Fitting a minibinder to a bacterial immunity protein

The chemical problem at this site was to cover a stretch of leucines, isoleucines and prolines while also accommodating the arginines and acidic residues nearby. The target was a contact-dependent growth inhibition system immunity protein from Gammaproteobacteria, and the binder had 79 residues. Every structure and binding outcome here was computed, and none was measured in an experiment.

Target sequence: MTTFRKLIGNINVTKNPIQQSSLELWFERVIDIPFEELSVEDICRAIRQKLCIEQLIPRVLEVLADDPLAGEYYDGELISALSTIKIEDVKNKGIVLSKSKK

Starting binder: MKKKKKRKRALAAFPPDPPDADEEFREEMARPANELAYVSVMRVIPLLALLAELSGFSPEDVRGFLSDFLKRFFHILFN

Folding the sequences together gives this model.
Amino acid sequence: MTTFRKLIGNINVTKNPIQQSSLELWFERVIDIPFEELSVEDICRAIRQKLCIEQLIPRVLEVLADDPLAGEYYDGELISALSTIKIEDVKNKGIVLSKSKK
Amino acid sequence: MKKKKKRKRALAAFPPDPPDADEEFREEMARPANELAYVSVMRVIPLLALLAELSGFSPEDVRGFLSDFLKRFFHILFN
Repeated sequence: MTTFRKLIGNINVTKNPIQQSSLELWFERVIDIPFEELSVEDICRAIRQKLCIEQLIPRVLEVLADDPLAGEYYDGELISALSTIKIEDVKNKGIVLSKSKK
Repeated sequence: MKKKKKRKRALAAFPPDPPDADEEFREEMARPANELAYVSVMRVIPLLALLAELSGFSPEDVRGFLSDFLKRFFHILFN
């Protein structure tokens, strides 16, 4: 089963919960979820953060084949998330904590 | 048909709605969804083709996927 933990592995995360960002807390929550079981919201967030997009592709296409306007908060959320990335982002593994270089 | 009942309630599984980049994006998306969805789909068509190829689709299957996706997308969007 493909998970963020298997793909990214040892990530330097803050152990102090008071200093953790909402993105770090989210990532800890989803790191062991198989990609087939990720919610649409979790997929959208991973895409916006450019995390493991190449490995998420089969799940993304499955969701879009079922509902072209897939989204948890609004219709088209997944399409909108895809519109924010570029081809080079597809090959990046990405790290939740490294947003400033993008 | 409205799909409100398919929404998941994230009462205990997700963190409370903290301010973050996704929250700002959600607020912007509260405007007319049709215009945003249309612009988004125009930007992602080449990307979807690439993603399908990376997922193992033949060129014929890529065209079929995109054709069906766009037909359904615009049908849902305007109904």

At the start, the binder's first helix faced charged and aromatic target residues, while its second and third lay on mostly nonpolar surface. Each mutant was made from, and compared with, the working design, meaning the best so far.

With F69L, F73E and L77Q in the third helix, the predicted hold on the target loosened greatly. Binder F69 and F73 had covered target L64, P68 and L69, while L77 had no steady partner. No reliable pose emerged, plausibly because a smaller side chain and a carboxylate replaced rings on a greasy patch.

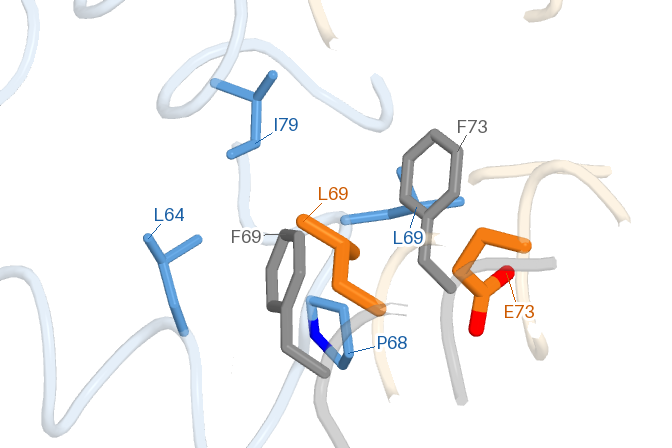
F69L and F73E near target L64, P68 and L69, with old side chains gray, new ones orange and target residues blue. Each close-up shows one of several predicted models, with close polar atoms joined by dashes; some don't hold up in repeat predictions, and the text doesn't count them.

Assuming the binder acquired D17A and F69L, the complex was expected to be less stable. Loop residue D17 had only grazed target Y73, so losing the ring against target L64 and P68 was the likelier cause, though the mutant could not be placed with confidence.

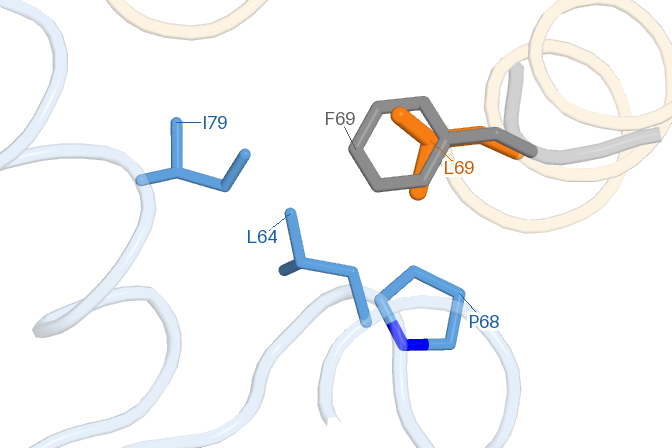
F69L beside target L64, P68 and I79.

The predicted outcome of F25W and S55W was a large loss of engagement. Binder F25, in the first helix, had rested on target Y74 and S80, and S55, in the second, had brushed target I57, P58 and L61. The pose became uncertain, and either tryptophan may have been too bulky.

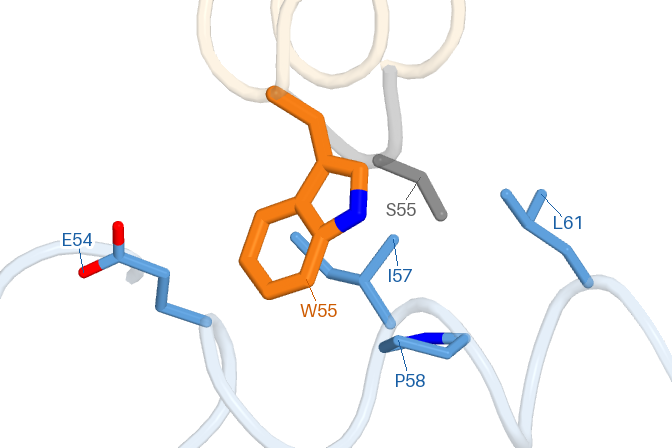
S55W beside target E54, I57, P58 and L61.

When introduced together, R43T, F65W and R72N severely impaired predicted binding. Binder R43 had skimmed target S83, F65 had lain on target L61 and A65, and R72 had hydrogen-bonded to the backbone of target A65 and D66. Asparagine may have lacked the reach for those bonds, but no dependable pose was available to check.

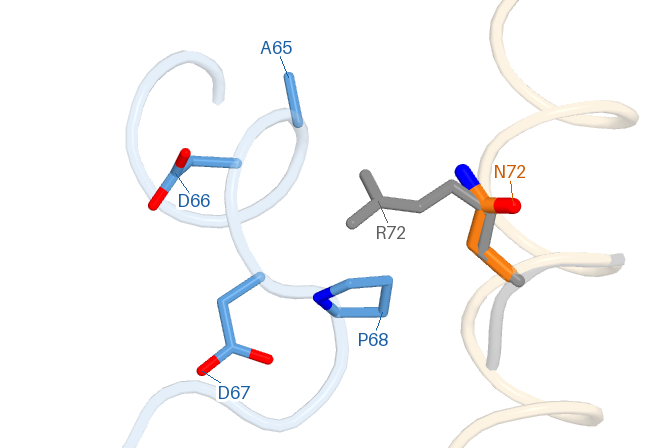
R72N overlaid on the earlier pose, near target A65, D66 and P68.

With F25Y, L48F and L50Y, the modelled hold loosened. In the second helix, binder L48 had lightly touched target L61, L64 and L82, and L50 had leaned on target I87. Rings may have crowded these spots, although the uncertain pose left the added hydroxyl at 25 a suspect too.

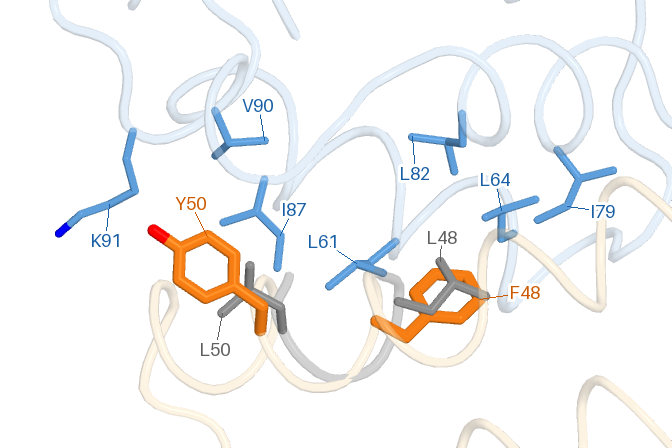
L48F and L50Y near target L61, L64, L82 and I87.

Given D22E, F57L and F65L, the complex was expected to be far less stable. Binder D22 had formed a salt bridge with target R48, and both phenylalanines had covered target L61. No convincing pose remained. Since glutamate kept the charge, thinner cover over that leucine seemed the likelier explanation.

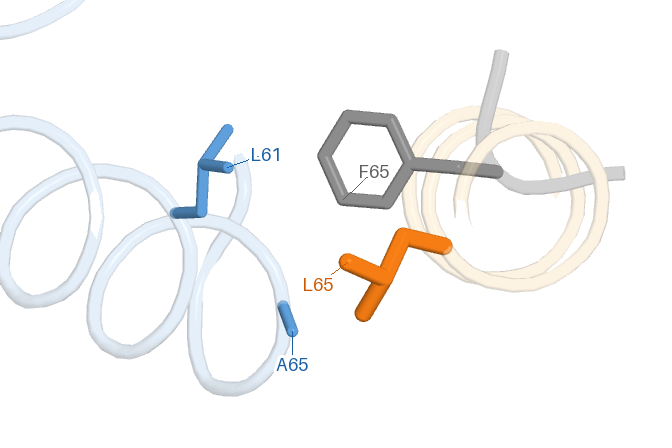
F65L beside target L61 and A65.

The computed outcome of F25Y and L51K was a large loss. Binder L51 had nestled against target I57 and V90, where a lysine would probably pay to shed water without finding a countercharge. The mutant had no trustworthy pose, and F25Y may have contributed.

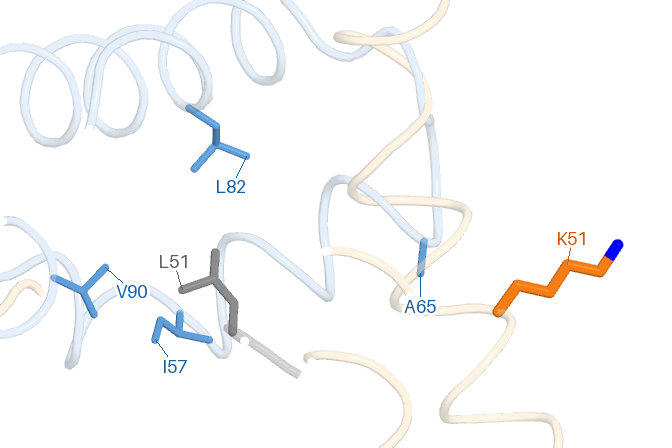
L51K overlaid on the earlier pose, near target I57, L82 and V90.

Introducing V44A, R72E and F73W greatly impaired predicted binding, leaving the pose unresolved. Alanine trimmed the binder's contact with target L82 and S83, glutamate could not donate the arginine's hydrogen bonds, and tryptophan added bulk at target P68 and L69. Any of these could have mattered.

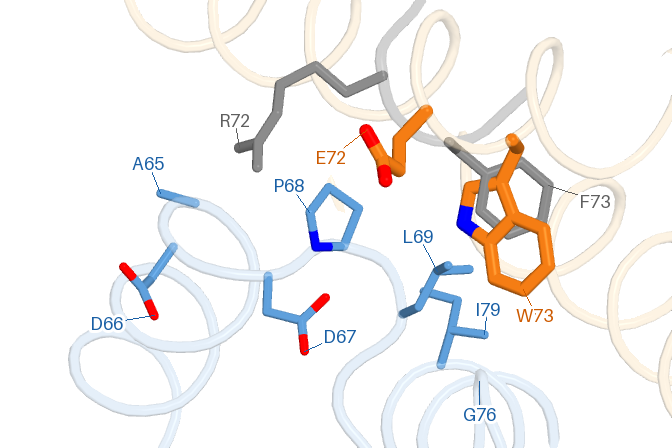
F73W and R72E near target A65, D66, P68 and L69.

With S40L and R43K in the second helix, the predicted hold tightened. Leucine gave up the serine's hydrogen bond to target S80 but stayed on target I79, arguably a better chemical match. Lysine hydrogen-bonded to the backbone of target S83, which arginine had hardly reached. The binder shifted, bringing its L36 onto target I79 and its F57 onto target P58, while its L47 and L54 left target L82 and I57. Both changes entered the working design.

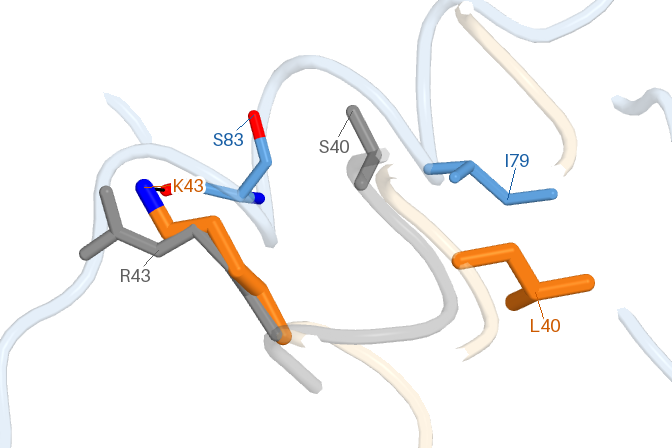
S40L and R43K near target I79 and S83, with the old binder overlaid on the new pose.

Assuming the binder acquired R26S and F57T, the complex was expected to be much less stable. Binder R26 had lain against target R48 and Y73, and loop residue F57 against target P58 and L61. Neither short replacement kept a steady contact, and the pose moved. The lost packing apparently outweighed any relief of repulsion from target R45 and R48.

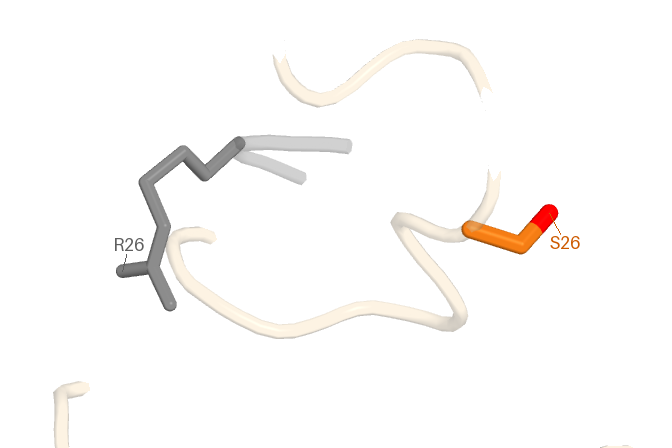
R26S with the old binder overlaid on the new pose and no target residue close enough to draw.

The predicted outcome of A10L, L50V and F65W was a large improvement. Binder position 10 had no steady contact before or after, and valine at 50 mostly withdrew from target I87. Tryptophan at 65 lay on target L61 and L64 and hydrogen-bonded to that L61's backbone, which phenylalanine could not do. Binder R26 also gained a salt bridge with target E41, and D22 a hydrogen bond with target Q49. Tryptophan was the plausible contributor, though never tested alone, and its earlier poor showing may have reflected different accompanying changes. All three were carried forward.

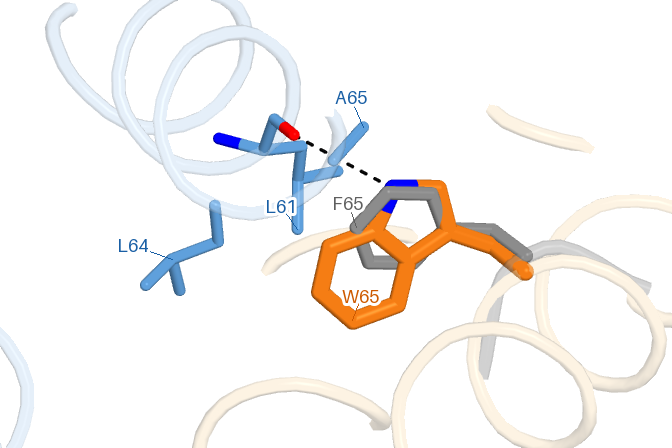
F65W beside target L61, L64 and A65.

When introduced together, F69L, I76K and L77M greatly impaired predicted binding. The new residues at 69 and 77 kept their partners, but lysine at 76 traded packing against target P68 for a salt bridge with target D67. Binder W65 lost its backbone hydrogen bond. An exposed ion pair was probably poor compensation.

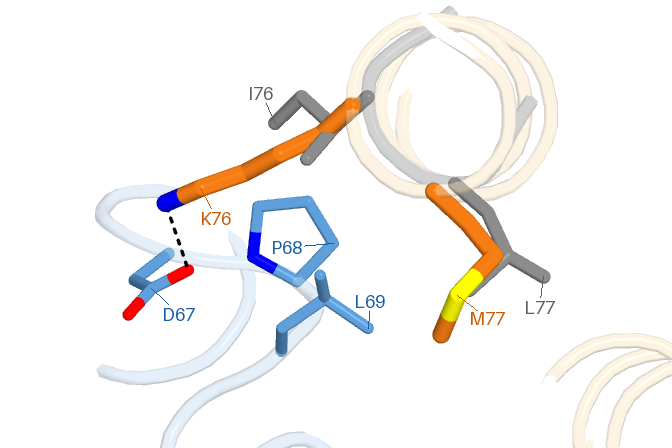
I76K and L77M near target D67, P68 and L69.

With D17W, A52K and F57D, the modelled hold loosened sharply. Binder position 17 stayed clear of the target, and lysine at 52 settled against target L61. Aspartate at 57 abandoned target P58 and L61, as might be expected of a charge beside hydrocarbon. The pose shifted, and binder D22 lost its salt bridge with target R45.

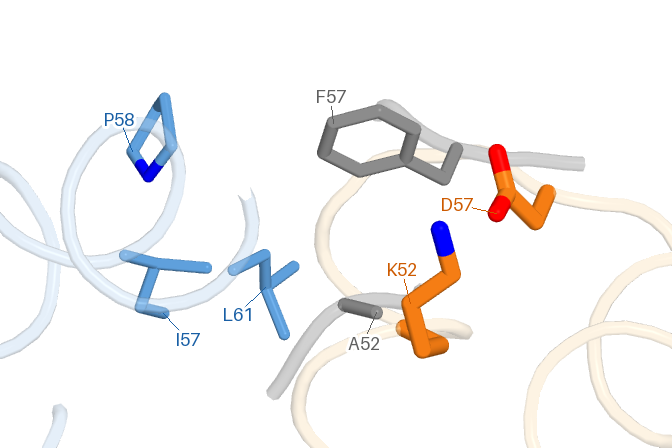
A52K and F57D near target I57, P58 and L61.

Given L40H and V41L, the complex was expected to be far less stable. Histidine kept leucine's contact with target I79, reached target S80 and hydrogen-bonded to target S83, while the new leucine at 41 just brushed that isoleucine. These local gains did not explain the result, but the binder moved and its D22 lost target R45.

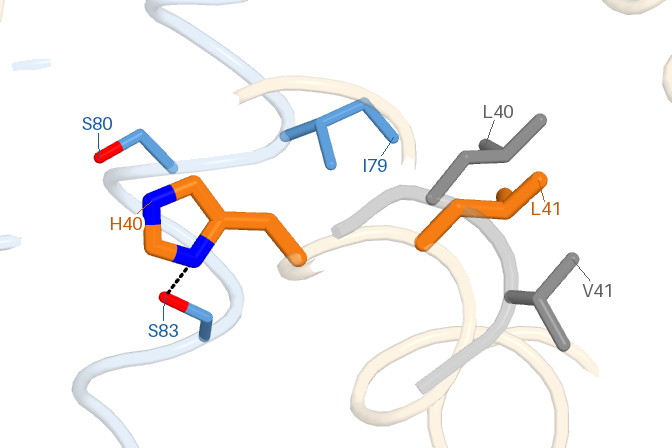
L40H and V41L near target I79, S80 and S83, with the old binder overlaid on the new pose.

The computed outcome of F69L and L77M was a loss. Both positions kept their partners, target L64 and P68 for 69 and target L69 for 77, yet binder W65 lost its hydrogen bond and its contact with target L64. The ring at 69 may have helped seat the tryptophan. The same pair had fared worse with I76K, suggesting that the lysine carried its own cost.

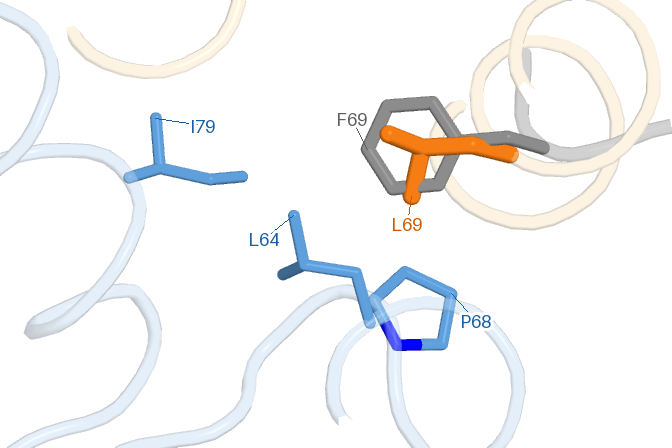
F69L next to target L64, P68 and I79.

Introducing L40H and L54G severely impaired predicted binding. Histidine left target I79 for S80, and glycine gave up a faint contact with target E54, possibly weakening the binder's second helix too. The pose shifted again, and binder D22 lost its bonds to target R48 and Q49.

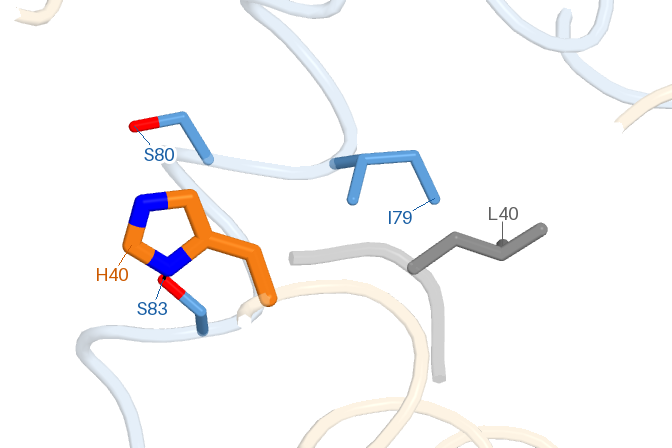
L40H near target I79, S80 and S83, with the old binder overlaid on the new pose.

With P18N, A30Y and W65V, the predicted hold loosened greatly, and no reliable pose remained. In the binder's loops, P18 had no steady partner and A30 had sat against target Y74, perhaps too closely for a ring. Valine at 65 could supply neither the tryptophan's breadth nor its hydrogen bond to target L61.

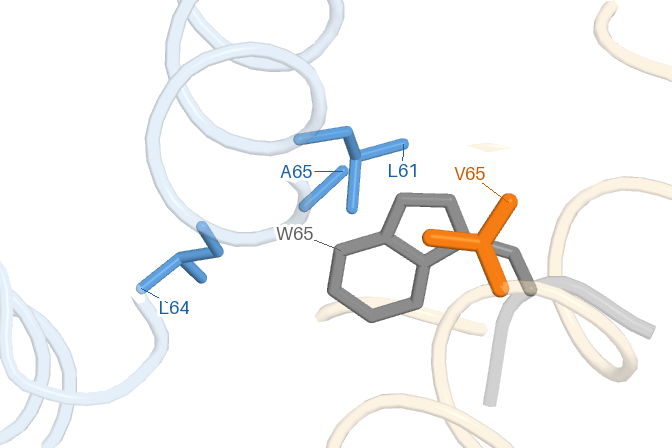
W65V beside target L61, L64 and A65.

The best design carried A10L, S40L, R43K, L50V and F65W. It was predicted to bind far better than the start, with a confidently modelled interface.

Final binder: MKKKKKRKRLLAAFPPDPPDADEEFREEMARPANELAYVLVMKVIPLLAVLAELSGFSPEDVRGWLSDFLKRFFHILFN

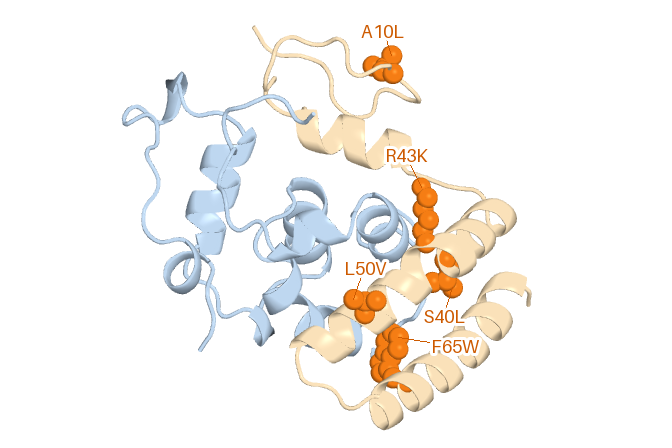
The whole final complex, with the target pale blue, the binder pale orange and the changed side chains as orange spheres.

The predictions favored continuous nonpolar cover, though the grouped changes make each position's preference an inference. The target patch from P58 to L69 suited binder aromatics at 57, 65, 69 and 73, notably a hydrogen-bonding tryptophan at 65, along with isoleucine at 76. Aliphatic side chains at binder 40, 44, 47 and 51 matched target I79, L82, I85, I57 and V90. Polar contacts came from binder D22 at target R45 and R48, R26 at target E41, and R72 at the backbone of target A65 and D66. The predictions disfavored shrinking the aromatics, placing charges at 51, 57, 73 or 76, and using histidine at 40, even where a new salt bridge or hydrogen bond appeared.